Interviewer: How does a small helical binder grip a surface where aromatic rings, which favor burial, lie among charged groups, which favor water? The target is a transcription factor zinc-finger domain-containing protein from Planctomycetota.

Target sequence: MKGSPMKCPLCKKGNLRSQPAKGLPKRLMCDHCSGHWIRYFDYWKWLNLLENSFKEKPVEEGESLFVVDSLGAKFCPDCHCFMSRYKVGHGIKFHLDRCATCGGVWFDKNEWEILKSRNLHDEIHFIFSHAWQKEVHQKEMHEMYENRITKILGESDFSKVKKFKEWLSHNDSQNTVMAFLANIDE

Starting minibinder, 64 residues: QRRLSRRFRRMFARLMDAVENGRGDGDEVREEFARLIAEHPHFADFIDEPQDRLEALLRRRRAR

Predicted starting complex, target first:
């Protein structure tokens, strides 16, 4: 049977339907939750067609699109295998879901638009790399570390310490400064 | 900023088209991709997903 409906991997209530739009890769959009599915070959075909007219826009300030970053397990609409979740990072708080078997990518409602506003929608395969995920993880661990210190010191005092740390990192006398500081009782 | 170059995107899309349409043997495709990576050393750690996908497509074609 041709054209059997594909169920939405997120809401499981809607069907994925072709929704062509100028300037976008071929996609199947859920008629209930508005998430969409982009197949691997369709993404690269779209990207190749843009090469001569591609123009990056400045990052748009103040865009207020709401994103519900879904956390549940999702299965590939084409392959029915479990999809992996990838953190976007770098100030973007949601994940993308990708099928390791076919390379298709699931976007929750508005996620594509946010990526586009940050000029990342045409480079999503960097996001899926091990190096990208490692960088995001390392930044998160550093942020968690700083957050724990902030809870102890408060924001004002942490800011003072962080400024001093930054000054110290560029100071040739770092060891002398640290030795003086370690002798607090004087 | 880390960006895929227009050359990388164009050449990878051409390799994908060749594989999809049965042109070129698998070794020639792998060699051409290796040359493409060599031209972009600053992206080398960030292109493992395209490399994995190309290999998966070649395996599917051979397994036929």
């Amino acid at each position: 049977m041709k054209g059997s409906p594909m169920k939405c991997p997120l809401c499981k209530k809607g069907n994925l339907r072709s929704q062509p739009a100028k300037g976008l890769p071929k996609r199947l959009m859920c008629d209930h939750c508005s998430g969409h599915w982009i197949r691997y070959f369709d993404y690269w075909k779209w990207l190749n067609l843009l090469e001569n007219s591609f123009k990056e826009k400045p990052v748009e300030e103040g865009e207020s699109l709401f994103v519900v970053d879904s956390l549940g397990a999702k299965f590939c609409p084409d392959c029915h295998c479990f999809m992996s979740r990838y953190k976007v990072g770098h100030g973007i708080k949601f994940h993308l879901d990708r099928c390791a078997t076919c390379g298709g990518v699931w976007f929750d409602k508005n996620e594509w638009e946010i990526l586009k506003s940050r000029n990342l929608h045409d480079e999503i395969h960097f996001i899926f790399s091990h190096a990208w995920q490692k960088e995001v993880h390392q930044k998160e661990m550093h942020e968690m570390y700083e957050n724990r210190i902030t809870k102890i010191l408060g924001e004002s005092d942490f800011s003072k310490v962080k400024k001093f740390k930054e000054w110290l990192s560029h100071n040739d006398s770092q060891n002398t400064v640290m030795a003086f500081l370690a002798n607090i009782d004087e | 900023q880390r960006r895929l170059s227009r050359r990388f995107r164009r050449m990878f899309a051409r390799l994908m088209d060749a594989v999809e349409n049965g042109r070129g043997d698998g070794d020639e495709v792998r060699e051409e991709f290796a040359r493409l990576i060599a031209e972009h050393p600053h992206f080398a750690d960030f292109i493992d997903e395209p490399q994995d996908r190309l290999e998966a497509l070649l395996r599917r074609r051979r397994a036929r």

Designer: Each side chain has to suit its own patch. Every structure and outcome here reflects a computed prediction of the interface, with nothing measured at the bench. Each round edits the best binder so far, the template.

Interviewer: What happens with Pro50→Ile, in the binder's third helix?

Designer: The proline only grazes target Tyr40 and His125. The variant scores far below the template and has no reliable binding pose. Such light contacts don't explain that; proline may set a local backbone shape that positions its neighbors.

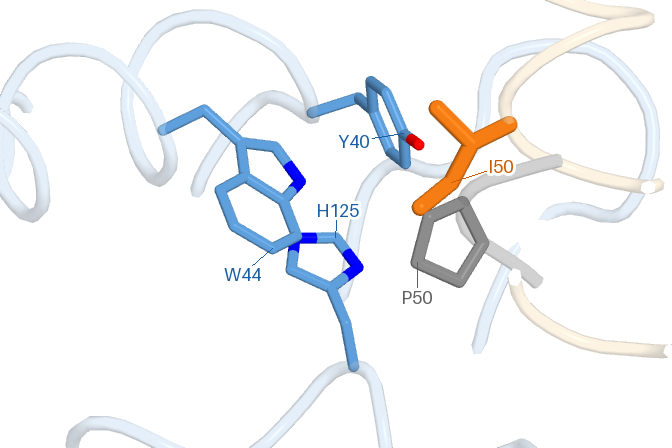
Pro50→Ile near target Tyr40, Trp44 and His125, with the old side chain gray, the new one orange and target residues blue. These views use one predicted model apiece and draw its polar contacts as dashes; the discussion ignores those that don't recur across predictions.

Interviewer: And Arg10→Asn/Arg53→Thr?

Designer: Arg10, in the first helix, brushes target Asn48 and Glu51. Arg53, in the third, lies against target Tyr40 and Cys102 and hydrogen-bonds to the backbone of Ala100 and Thr101, despite the positive Arg98 nearby. The pair is predicted to destabilize the complex greatly, leaving its arrangement uncertain. Threonine is probably too short to reach that backbone, though either edit could be responsible.

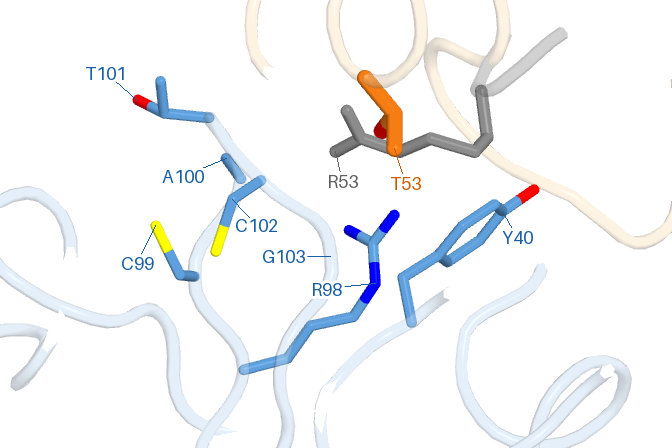
Arg53→Thr beside target Tyr40, Arg98, Ala100, Thr101 and Cys102.

Interviewer: What about Asp48→Leu?

Designer: This third-helix aspartate rests on target Ser129 and hydrogen-bonds to the His130 backbone. With leucine, the design scores far below the template and cannot be placed with confidence. A hydrocarbon side chain cannot make that bond, which may account for the drop.

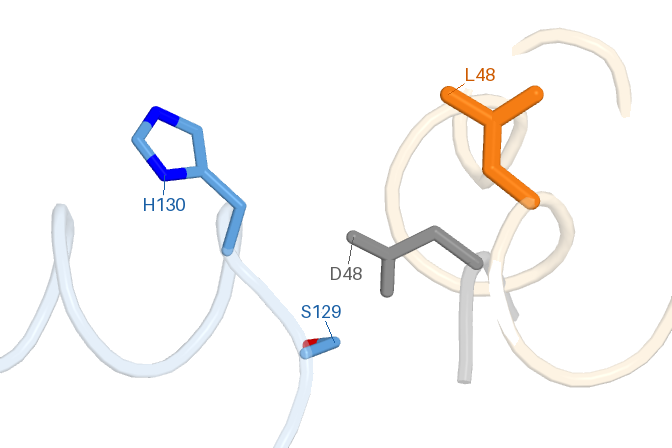
Asp48→Leu beside target Ser129 and His130.

Interviewer: How does Arg3→Asn/Asp48→Asn fare?

Designer: Arg3, in the binder's opening loop, forms a salt bridge with target Glu123 and a hydrogen bond to the Asn119 backbone, while Asp48 meets target Ser129 and His130. Strong destabilization is predicted, with no dependable pose. Both positions stay polar but lose their charge, so polarity alone seems insufficient for at least one.

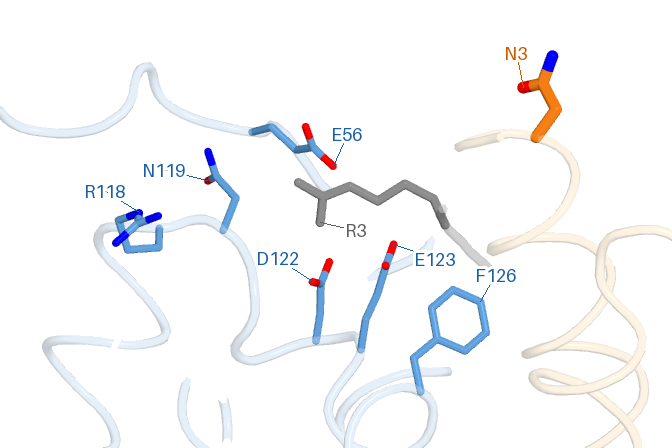
Arg3→Asn, overlaid on the template's pose, near target Asn119 and Glu123.

Interviewer: What does Glu49→Gln do?

Designer: From the third helix, Glu49 pairs with target Arg98 and touches Phe128. Glutamine scores far below it, and the binder's placement becomes unclear. The two are nearly the same size, which points to the carboxylate's charge or hydrogen-bonding pattern as the likely requirement.

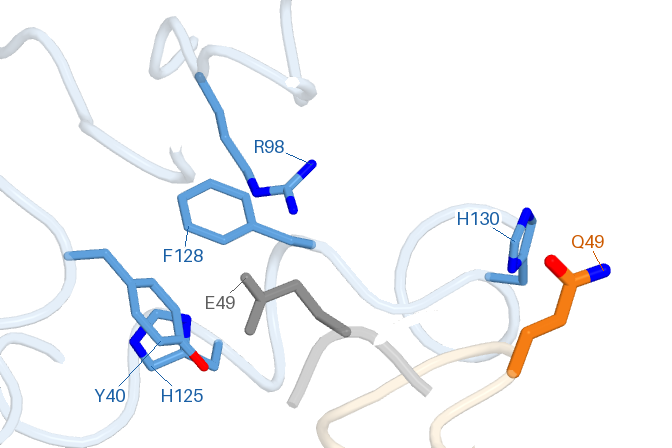
Glu49→Gln, overlaid on the template's pose, near target Tyr40, Arg98 and Phe128.

Interviewer: And Gln1→Met/Phe12→Leu?

Designer: Gln1, at the loop's tip, has no lasting partner, and Phe12, in the first helix, leans on target Trp44. This variant scores above the starting design and becomes the template. Met1 reaches target His90, and Leu12 touches both Trp44 and Phe126. Elsewhere, binder Asp17 meets target Lys45, binder Pro50 meets target Trp44, and binder Glu49 hydrogen-bonds to target Tyr40. The smaller leucine may let the helices settle closer, but this round cannot separate the edits.

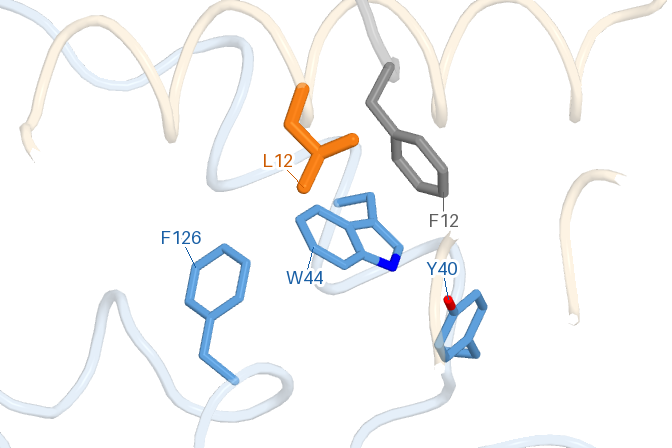
Phe12→Leu among target Tyr40, Trp44 and Phe126.

Interviewer: On that template, what comes of Arg53→Met?

Designer: Arg53 still touches target Tyr40 and bonds to the backbone of Ala100 and Thr101. The edit is predicted to destabilize the complex severely, and no clear pose emerges. Methionine removes the like charge beside target Arg98, but its side chain donates no hydrogen bonds. Those bonds apparently outweigh any repulsion.

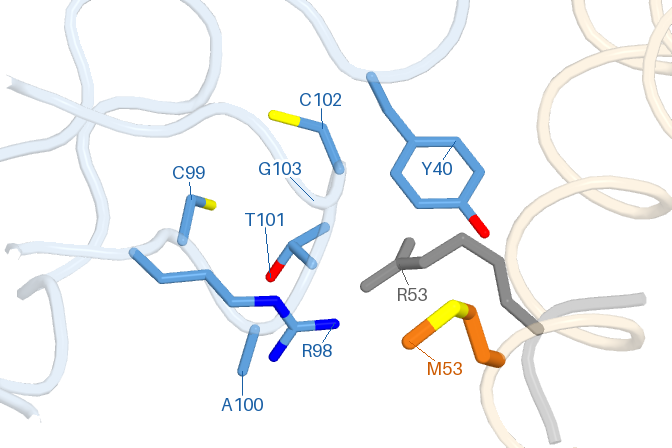
Arg53→Met beside target Tyr40, Arg98, Ala100 and Thr101.

Interviewer: What about Glu49→Ile?

Designer: The glutamate now has both a hydrogen bond to target Tyr40 and a salt bridge to Arg98. The isoleucine variant scores far below the template, without a trustworthy placement. It can form neither interaction, and together with the glutamine result this suggests a need for the acid.

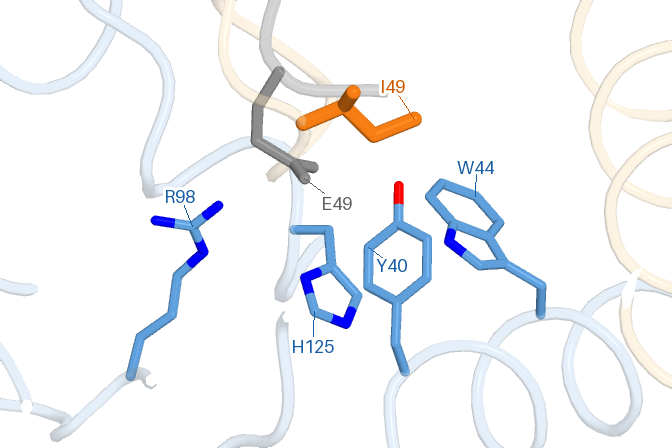
Glu49→Ile, overlaid on the template's pose, near target Tyr40 and Arg98.

Interviewer: And Met1→Gly?

Designer: Met1 lies against target His90. Glycine scores about level with it, so the template keeps methionine. Gly1 only skims target His90 and Glu135, so the methionine's packing seems to add little here. That makes Phe12→Leu the likelier source of the earlier gain.

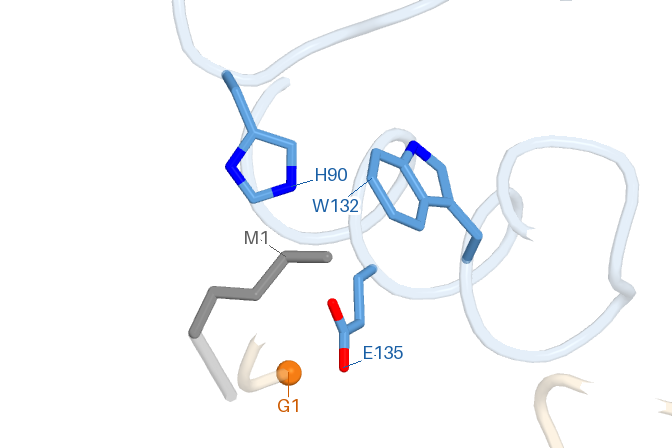
Met1→Gly near target His90, Trp132 and Glu135.

Interviewer: How does Arg6→Pro/Arg53→Met turn out?

Designer: Arg6, in the first helix, hydrogen-bonds to the target backbone at Phe54, as Arg53 does at Ala100 and Thr101. The pair scores far below the template, with its position unresolved. Proline could disturb the helix, but Arg53→Met alone already causes a large drop, so proline's own effect is unknown.

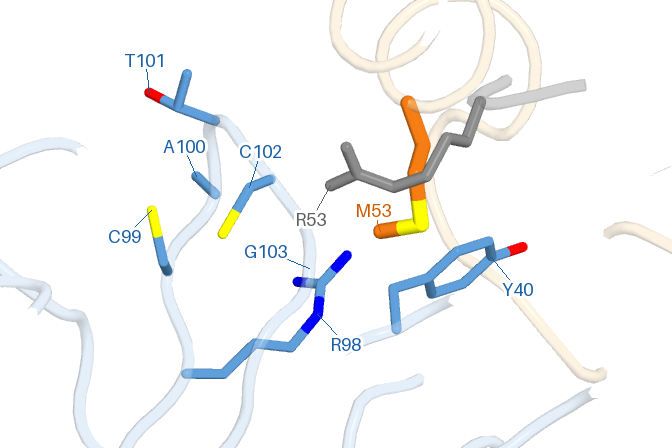
Arg53→Met near target Arg98, Ala100, Thr101 and Cys102.

Interviewer: What of Arg10→Ser/Glu49→Ala?

Designer: In this template Arg10 hydrogen-bonds to target Asn52 and the Glu51 backbone, while Glu49 engages target Tyr40 and Arg98. Shortening both is predicted to destabilize the complex sharply, and no convincing pose remains. Losing the acid could be enough, judging by the other edits at 49; serine's share is unclear.

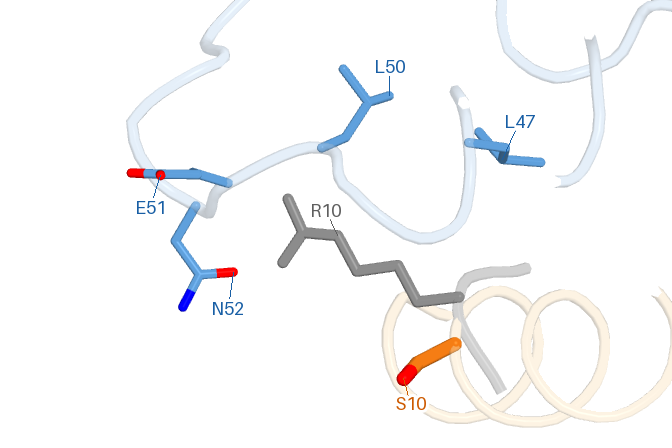
Arg10→Ser, overlaid on the template's pose, near target Glu51 and Asn52.

Interviewer: And Leu4→Thr?

Designer: Leu4, in the opening loop, sits against target Phe126. Threonine is predicted to stabilize the complex greatly and joins the template. It keeps the Phe126 contact and hydrogen-bonds to target Glu123 through both side chain and backbone. Binder Met1 gains target Val136 and Lys139, and binder Arg2 gains a backbone hydrogen bond with target Glu135. In exchange, binder Arg9 loses its salt bridge to Glu123, and binder Arg10 and Phe46 stop packing against target Asn52 and Glu135, respectively. Threonine's methyl and hydroxyl probably suit a spot where a ring adjoins an acid, anchoring the loop.

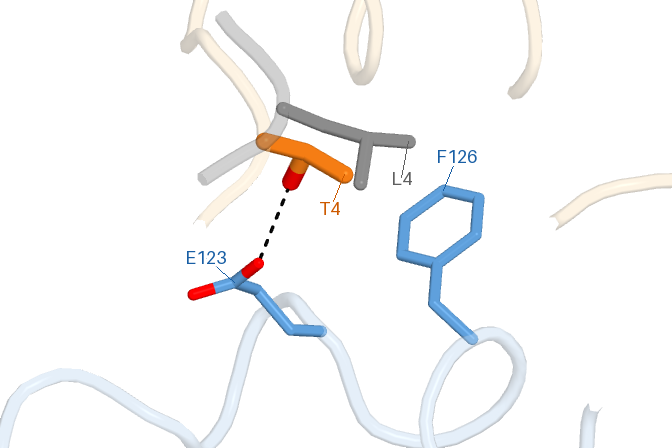
Leu4→Thr beside target Glu123 and Phe126.

Interviewer: What happens with Ala13→Leu/Leu57→Ser?

Designer: Ala13, in the first helix, nestles against target Trp44, Leu47 and Asn48, and Leu57, in the third, touches target Phe41. The result scores far below the new template and lacks a reliable pose. Leucine may crowd a tight space, serine may give up useful nonpolar contact, or both.

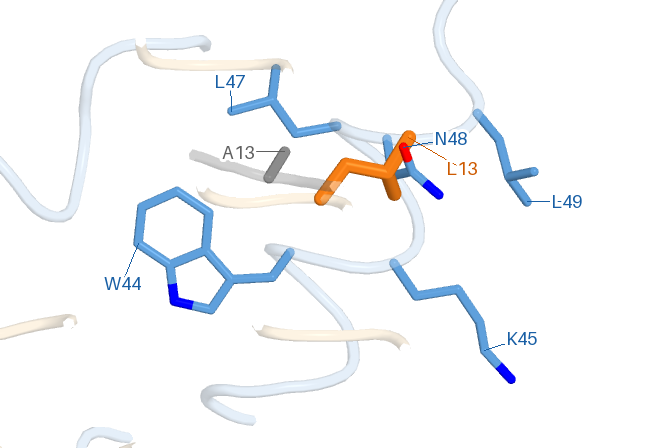
Ala13→Leu, overlaid on the template's pose, near target Trp44, Leu47 and Asn48.

Interviewer: How about Arg2→Met/Met16→Ala?

Designer: Arg2, in the loop, forms a salt bridge with target Glu135. Met16, in the first helix, spans target Tyr40, Phe41 and Trp44. The prediction is a heavily destabilized complex of uncertain geometry. One edit removes a charge pair and the other likely leaves a gap among the rings, and their costs cannot be told apart.

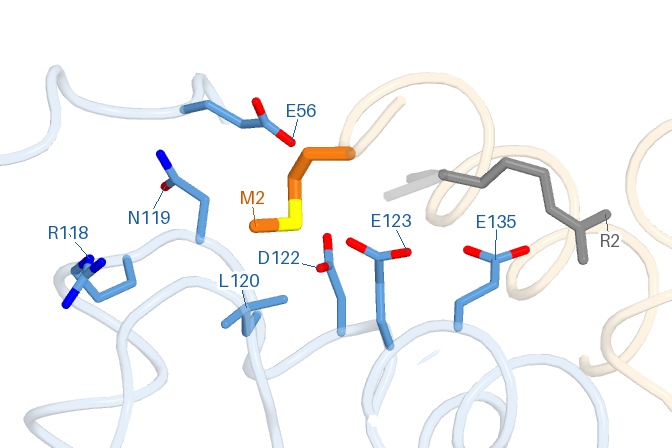
Arg2→Met, overlaid on the template's pose, with target Glu123 and Glu135.

Interviewer: And Arg10→Gln/Ala13→Ile?

Designer: Arg10 retains a hydrogen bond to target Asn52, and Ala13 faces target Trp44, Leu47 and Asn48. This pair scores far below the template, and its docking is in doubt. Crowding at 13 would fit both isoleucine and leucine, although neither appears without a second edit.

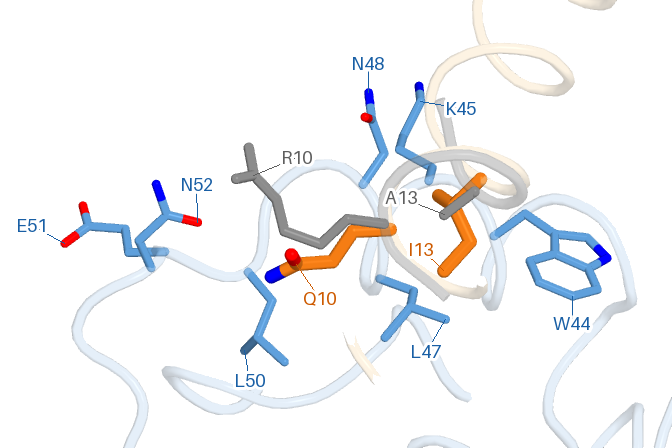
Arg10→Gln/Ala13→Ile, overlaid on the template's pose, near target Trp44, Leu47, Asn48 and Asn52.

Interviewer: What does Met16→Ala/Arg53→Met give?

Designer: Met16 covers target Tyr40, Phe41 and Trp44, while Arg53 holds the target backbone at Ala100 and Thr101. Replacing both is predicted to destabilize the complex greatly, with no credible pose. Since Arg53→Met is so costly alone, this says little about alanine at 16.

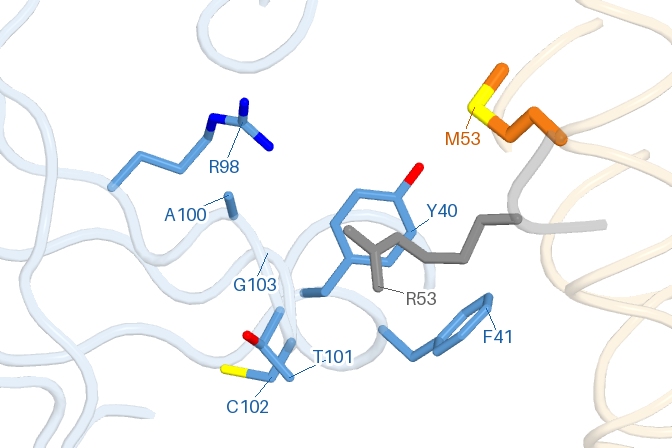
Arg53→Met, overlaid on the template's pose, near target Tyr40, Phe41, Ala100 and Thr101.

Interviewer: And Arg3→Asp/Phe8→Leu?

Designer: Arg3 touches target His90 and Leu120, bonds to the Asn119 backbone and pairs with Glu123. Phe8, in the first helix, rests on target Phe126. The variant scores far below the template. Asp3 finds no steady partner, and Leu8 hardly reaches Phe126. Binder Met1 loses target His90, Glu135 and Val136, although binder Arg9 gains bonds to target Asp122 and Glu123, and binder Phe46 regains target Glu135. An acid facing Glu123 plausibly pushes the loop away, and the missing ring may add to the loss.

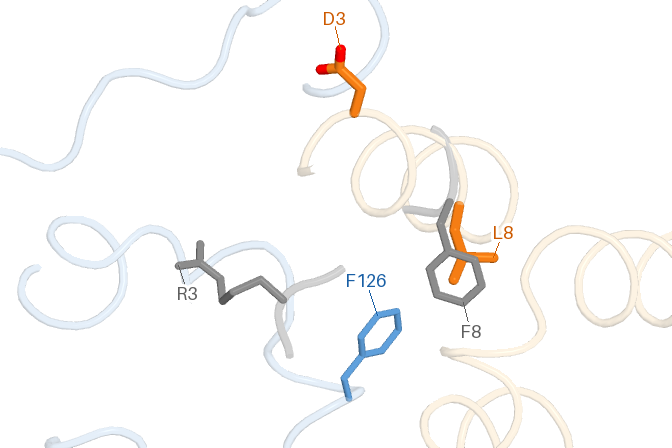
Arg3→Asp/Phe8→Leu with target Phe126, the template overlaid on the variant's pose.

Interviewer: Which design comes out best overall?

Designer: The one carrying Gln1→Met/Leu4→Thr/Phe12→Leu. It scores far above the start, and its interface is predicted with confidence.

Final sequence: MRRTSRRFRRMLARLMDAVENGRGDGDEVREEFARLIAEHPHFADFIDEPQDRLEALLRRRRAR

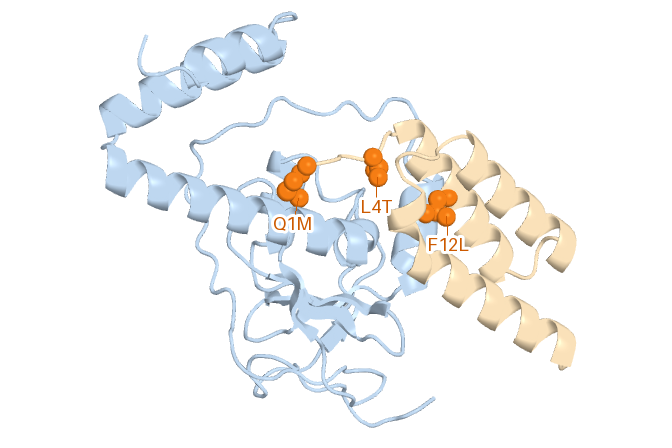
The final complex, with the target pale blue, the binder pale orange and the side chains of Gln1→Met/Leu4→Thr/Phe12→Leu as orange spheres.

Interviewer: So what does this target want from a binder?

Designer: The predictions favor nonpolar packing bordered by specific polar bonds. Single edits give the clearest evidence: threonine at binder position 4 for target Glu123 and Phe126, aspartate at 48 for the target's His130 backbone, glutamate at 49 for target Tyr40 and Arg98, proline at 50, and arginine at 53 for the target backbone at Ala100 and Thr101. The His130 bond and Arg98 salt bridge come from earlier templates and are not evident in the final model.

Paired edits suggest, less firmly, leucine at 12 between target Trp44 and Phe126, a small residue at 13, and substantial nonpolar side chains at 8, 16 and 57 against the target's rings. They also point to arginines at 2 and 3, facing target Glu135 and Glu123. Position 1 looks tolerant, at least before Thr4 is present.

The predictions argue against neutralizing Glu49 or trading the hydrogen-bonding groups at 48 and 53 for greasy ones, and, more tentatively, against bulk at 13 or an acid at 3.